# Side-chain substitutions in a minibinder against a DUF2018 protein

How does a binder hold a surface where opposite charges sit close together and little is greasy? This site on a DUF2018 domain-containing protein mixes acids, arginines and serines with a few nonpolar side chains, spread over loops and helices. A partner must replace the water around those polar groups without bringing too many like charges together.

Every statement about binding here rests on computed structures and computed rankings, with no experiment behind it.

Target sequence: MITFNFDKEYTTTPYARNEEHDKEKNGKDFEENYLSKWINEKREVLIKVDNLELPFSDSFVDASFCKLIRQDKELFNKYIKIDDKTEDEKDLLNTIKEVLARQ

Starting minibinder, 93 residues: MTRKEQLLENLKKAAELLLEAAEEYGSEELRDAGETARDVYNEVAAKPDEPTPRRTIEKLIKVADVADDLTQAGSKVPNLDKIAAAIFAFVGQ

Co-folded model of the target and the binder:
Amino acid sequence: MITFNFDKEYTTTPYARNEEHDKEKNGKDFEENYLSKWINEKREVLIKVDNLELPFSDSFVDASFCKLIRQDKELFNKYIKIDDKTEDEKDLLNTIKEVLARQ
Amino acid sequence: MTRKEQLLENLKKAAELLLEAAEEYGSEELRDAGETARDVYNEVAAKPDEPTPRRTIEKLIKVADVADDLTQAGSKVPNLDKIAAAIFAFVGQ
């Protein structure tokens, strides 16, 4: 299982849904190039979030984590783990829960 | 037009559209977002030369998130998607 530090390896400001909001760092990009890539490679990943400048937005989370969970929750959970030690990690987990509940 | 003047224009529009949508759909979430947009408008307009506080940036993200969610749900409110994008663009600076 590999460890991925989101705020060091991707962005400290995960506010954007897709390239219309931010051309480089957005939820669609993270889903396509990191989350889906890890799942397709059958790679177990622990995601850590230590020090964000801005919290995860509902838009980013909806387009990334929540998109894959809605498609196949069991498959997502098999490979993607989110740590729960820092405030930013707890906020991310709560945001995922809240966004999924809004159907 | 300055970045904040542009933000204020977009916040005024966001408040109007979200409060109208809140009435139409009977939504407390839309009402809260529209009121937040109005509150942030007043906060920024009162101190235009000061840096925008992080708490205010987080409120901007909340307003933009609600507007974006409404657009993703298929809302046909004119320009709401462009207003959400403009608010996010301010946040990204």

The binder meets the target with helices 3 and 4. Each trial modifies the incumbent, the best design so far, and is compared with it.

## Trial 1: A85G

Binder A85, on helix 4, just grazes target H21. Replacing it with glycine is predicted to weaken binding. The variant has no reliable modelled placement, but glycine's flexibility may destabilize the helix.

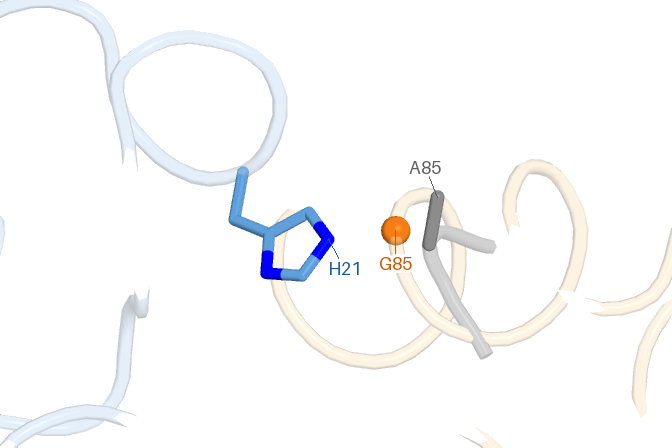
A85G beside target H21, with the old side chain in gray, the new one in orange and target residues in blue. Dashes in these pictures mark polar contacts in a single prediction; a bond that most other predictions lack is treated as absent in the text.

## Trial 2: A85Q

The same alanine at the edge of target H21 now becomes a longer, polar glutamine. This underperforms in silico, leaving the binding geometry uncertain. With both a smaller and a larger residue faring worse, the position may prefer a compact helix former.

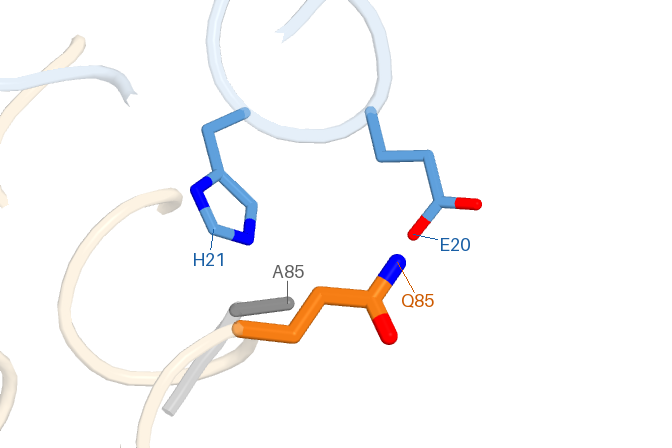
A85Q with target E20 and H21.

## Trial 3: D65R

Binder D65, on helix 3, rests against target S57 and D58. Despite the nearby like charge, it hydrogen bonds to the backbone of D58 and S59 and to the S59 side chain. Arginine here is expected to reduce affinity sharply. No dependable complex emerges, suggesting that attraction to D58 cannot replace a short hydrogen bond acceptor.

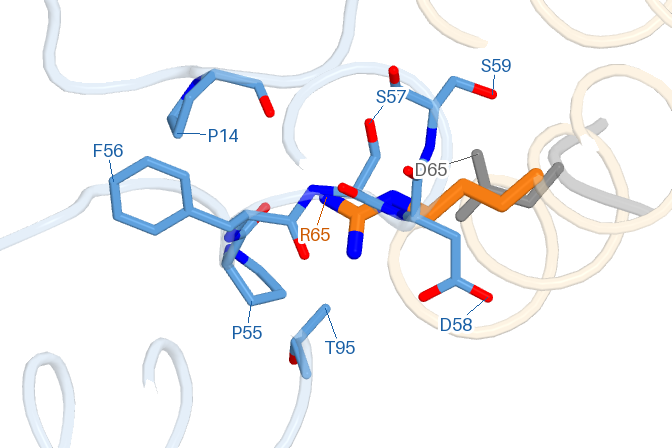
D65R laid onto the incumbent's pose, near target S57, D58 and S59.

## Trial 4: I57F

On helix 3, binder I57 leans on target L54. Phenylalanine in its place is predicted to weaken binding. The rigid ring may fit poorly, although the model is too uncertain to show its contacts.

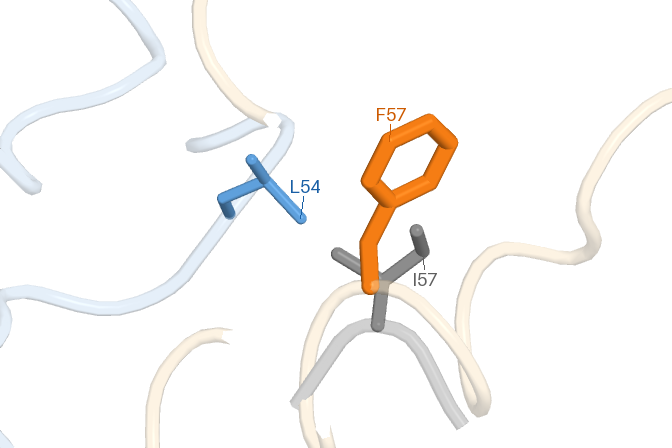
I57F next to target L54.

## Trial 5: D65S

Serine replaces binder D65, offering a small hydroxyl to target S57, D58 and S59. The variant underperforms badly in silico and finds no convincing placement. Serine probably lacks the reach and charge to reproduce the carboxylate's hydrogen bonds.

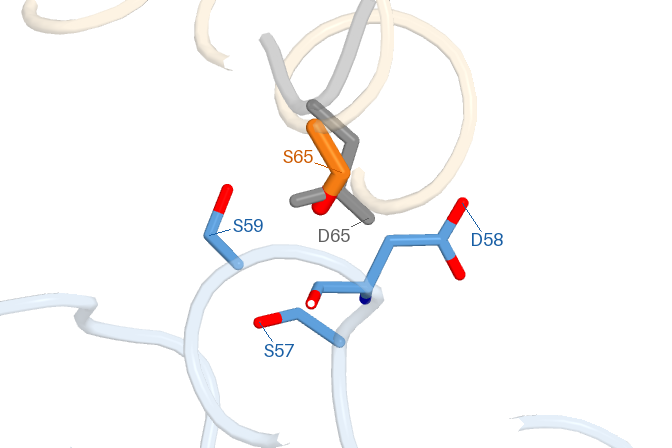
D65S with target S57, D58 and S59.

## Trial 6: D65Y

Tyrosine puts a hydroxyl on a large ring where binder D65 bonds to target D58 and S59. A large loss of affinity is expected. The bound arrangement is unresolved, but the ring is plausibly too bulky so close to the target backbone.

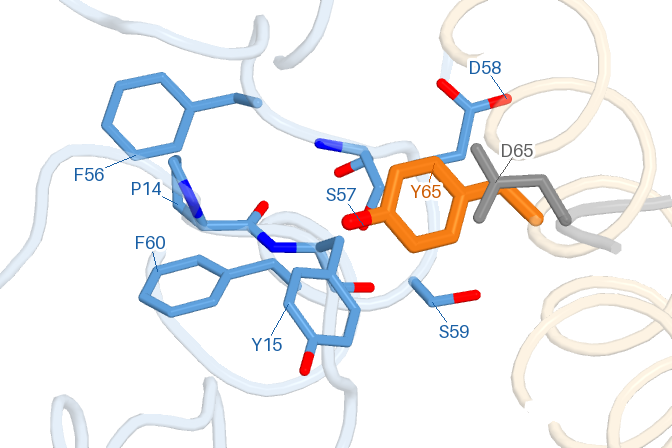
D65Y overlaid on the incumbent's pose, near target Y15, S57, D58 and S59.

## Trial 7: D69M

Binder D69, on helix 3, forms salt bridges with target R17 and R102 while lying near the acidic D58. Substituting methionine is predicted to strengthen binding greatly, and this variant becomes the incumbent.

M69 lies against target D58 and D62. Elsewhere, binder I61 gains contact with target Y15, and binder E29 pairs with target R102, though it also approaches D58. Replacing a repelled charge with a flexible, neutral packing surface probably outweighs the lost salt bridges.

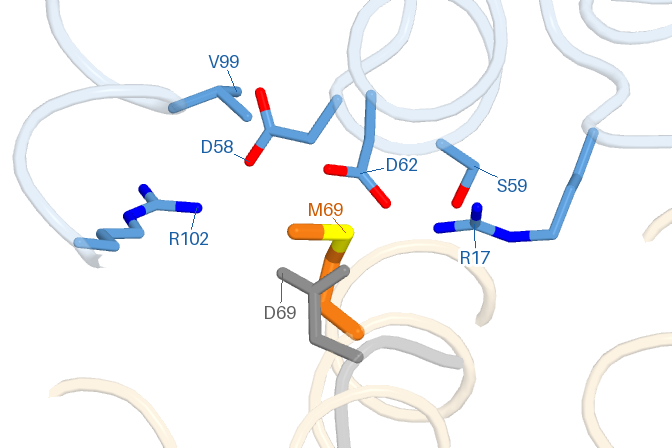
D69M among target R17, D58, D62 and R102.

## Trial 8: Q72Y

Farther along helix 3, binder Q72 touches target R17. Tyrosine here underperforms in silico. It also touches R17, so the contacts do not explain the difference.

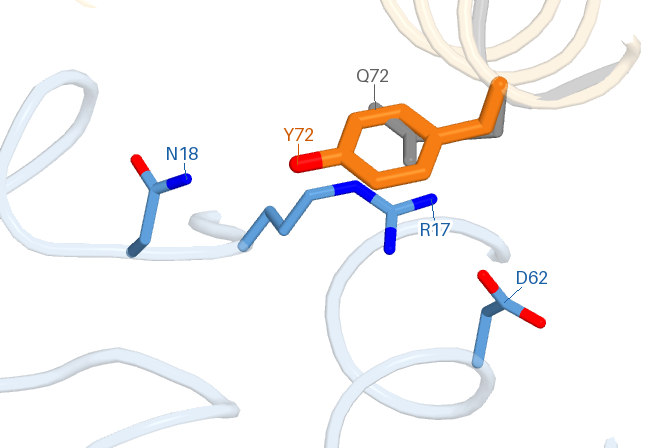
Q72Y with target R17, N18 and D62.

## Trial 9: I61F, D65L and M69I

Three helix 3 residues change together: I61, which contacts target Y15 and L54; D65, bonded to target D58 and S59; and M69, against target D58 and D62. The combination is expected to reduce affinity greatly and yields no trustworthy pose. Leucine cannot make the aspartate's hydrogen bonds, a likely contributor, but the effects cannot be separated.

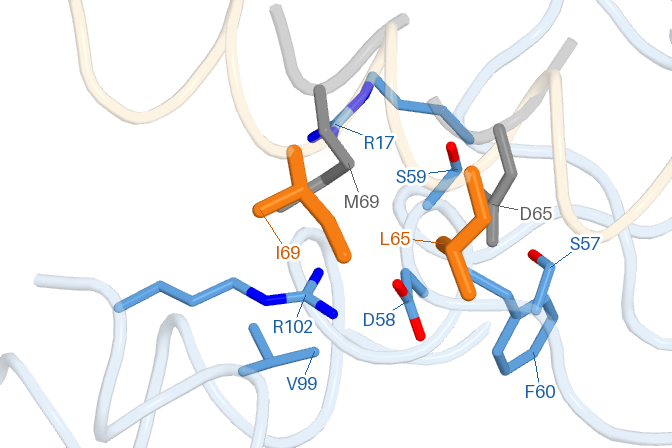
D65L and M69I laid onto the incumbent's pose, near target R17, D58, S59 and R102.

## Trial 10: D65H, D68Q and M69S

Binder D68, on helix 3, makes a salt bridge with target R17 and a hydrogen bond to S59. It changes alongside D65 and M69, which both touch target D58. In silico, the trio underperforms by a wide margin, with no clear docking arrangement. Losing both carboxylates and the methionine may strip the interface's center, though no single substitution can be blamed.

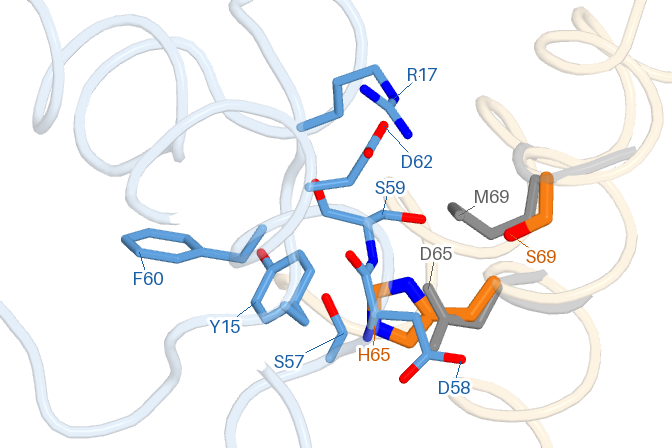
D65H and M69S overlaid on the incumbent's pose, near target R17, D58, S59 and D62.

## Trial 11: D68P

Proline alone replaces binder D68, the partner of target R17 and S59. Binding is predicted to weaken severely, and the complex cannot be modelled with confidence. Besides removing the charge, proline lacks a backbone amide hydrogen and may distort helix 3.

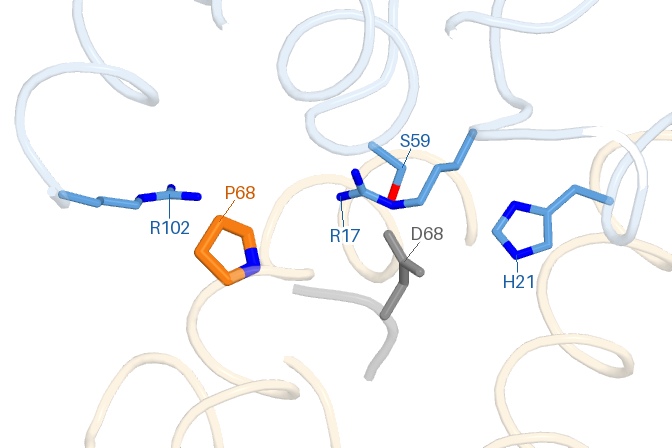
D68P laid onto the incumbent's pose, with target R17, H21, S59 and R102.

## Trial 12: A89R

Binder A89, on helix 4, makes only glancing contact with target H21. Arginine is expected to enhance affinity, and it joins M69 in the incumbent. R89 hydrogen bonds to the backbone of target E20, suggesting that its length reaches a loop that alanine mostly misses.

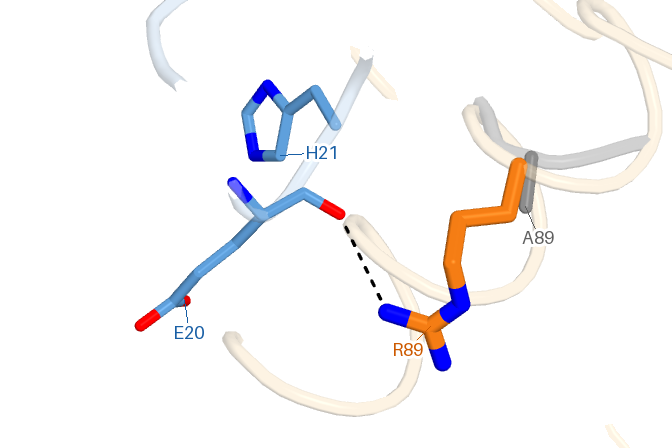
A89R beside target E20 and H21.

## Trial 13: F88I

Binder F88, also on helix 4, sits against target Y15 and H21. Isoleucine leaves predicted binding about unchanged, so F88 stays. I88 keeps both contacts, implying that a nonpolar side chain can serve here without being aromatic.

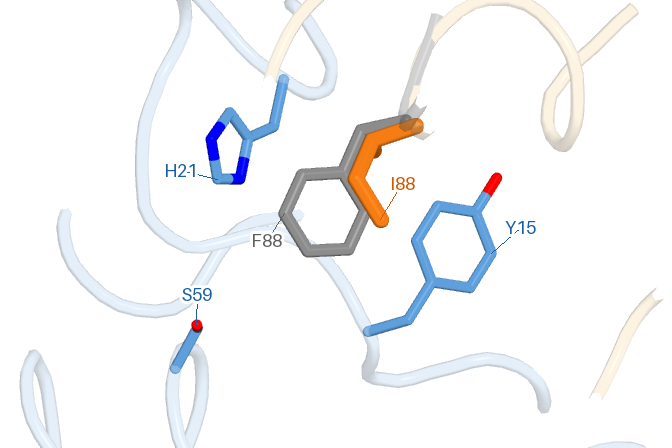
F88I with target Y15, H21 and S59.

## Trial 14: D68N

In the incumbent, D68 touches target H21 as well as pairing with R17 and bonding to S59. Asparagine, similar in shape but neutral, underperforms heavily in silico. N68 still touches R17 and hydrogen bonds to R17 and S59, but the salt bridge is gone. The charge itself therefore seems important.

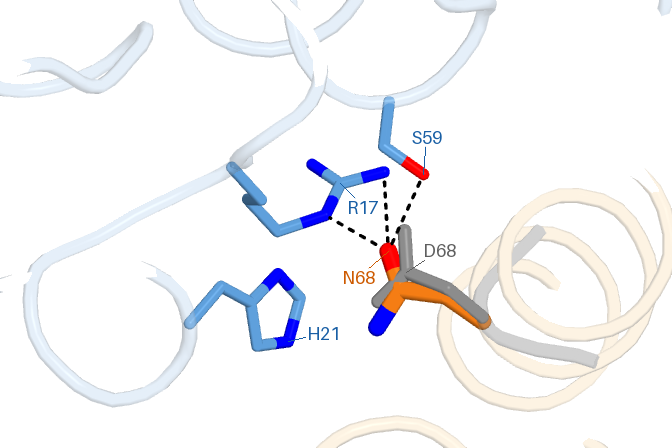
D68N with target R17, H21 and S59.

## Trial 15: D65N

The same acid-to-amide substitution now falls on binder D65, which bonds to the target backbone at D58 and S59. Affinity is expected to drop steeply.

N65 retains contact with D58 and a hydrogen bond to S59 but loses both backbone bonds. Hydrogen bonds from binder R89 to target E20 and from the binder G92 backbone to target Y15 also disappear. Aspartate's two acceptor oxygens apparently matter more than any repulsion from D58.

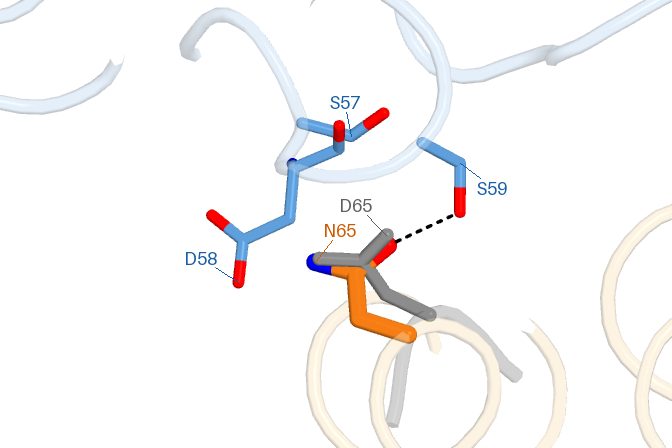
D65N with target S57, D58 and S59.

## Trial 16: F88R

Arginine replaces the binder's F88 ring against target Y15 and H21. This is predicted to weaken binding substantially, and no credible pose results. Since isoleucine is tolerated, the likely problem is burying a charge in a spot suited to nonpolar packing.

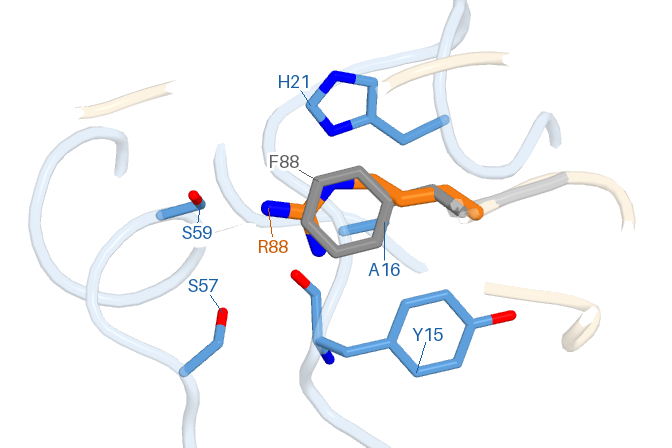
F88R overlaid on the incumbent's pose, near target Y15, H21 and S59.

## Trial 17: R54F, I61H and F88I

Binder R54, on helix 3, hydrogen bonds to the backbone of target E53, while I61 touches target Y15 and L54, and F88 touches Y15 and H21. Changing all three gives a variant that greatly underperforms in silico. The binder sits differently, and none of the new residues keeps a consistent target contact. F88I alone is neutral, which points to the other two substitutions or to the combination.

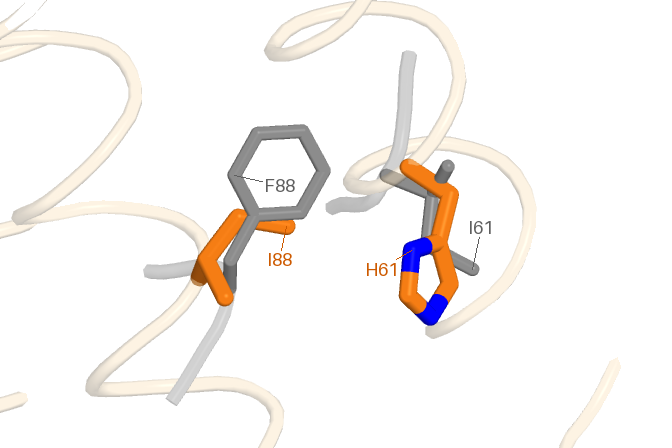
F88I and I61H, with the old binder laid onto the new pose and no target residue close enough to draw.

## Trial 18: I57K, E58V and R89K

In the incumbent, I57 and E58 on helix 3 both touch target L54, and R89 bonds to the backbone of target E20. Together, the three substitutions are predicted to strengthen binding greatly, and all are kept.

K57 maintains contact with target L54, V58 meets P55, and K89 lies along H21 and D22. Binder R3 gains a salt bridge with target D22, while binder I61 and D68 add packing against target S57 and S59, respectively. A more positive binder may suit these acid-bearing loops, and valine may suit the proline ring, but no substitution is tested alone.

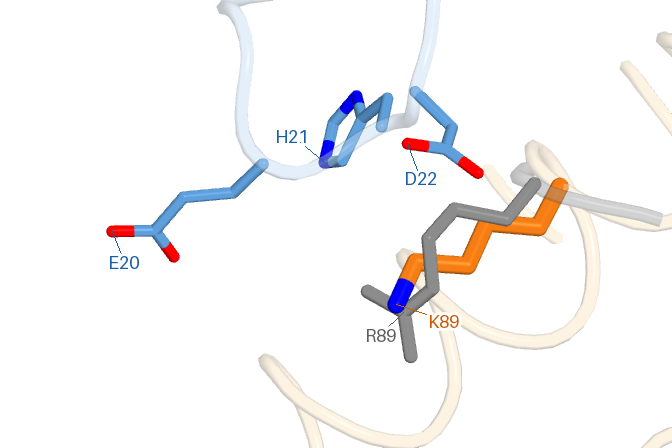
R89K with target E20, H21 and D22.

## The resulting design

The best design is the trial 18 variant, carrying I57K, E58V, D69M and A89K relative to the start. It far outperforms the starting binder in silico, and its interface is modelled with confidence.

Final sequence: MTRKEQLLENLKKAAELLLEAAEEYGSEELRDAGETARDVYNEVAAKPDEPTPRRTKVKLIKVADVADMLTQAGSKVPNLDKIAAAIFKFVGQ

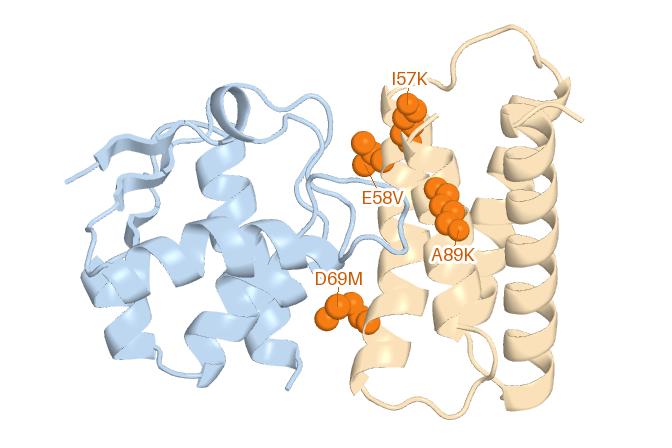
The final complex, with the target pale blue, the binder pale orange and side chains that differ from the start as orange spheres.

## What this target wants from a binder

The predictions favor two aspartates on binder helix 3: D65 to bond with the target backbone at D58 and S59, and D68 to pair with target R17 and bond to S59. Even asparagine is a poor replacement for either. At neighboring position 69, beside target D58 and D62, they prefer methionine to a third aspartate.

Around that center, the favored binder has nonpolar packing from I61 against target Y15 and L54, and from phenylalanine or isoleucine at 88 against Y15 and H21. A long, basic residue at 89 reaches the target's E20 to D22 loop, with K57, V58 and K89 supported as a set. The predictions argue against proline at 68, arginine at 88, the aromatic residues tried at 57 and 72, and trading alanine at 85 for glycine or glutamine.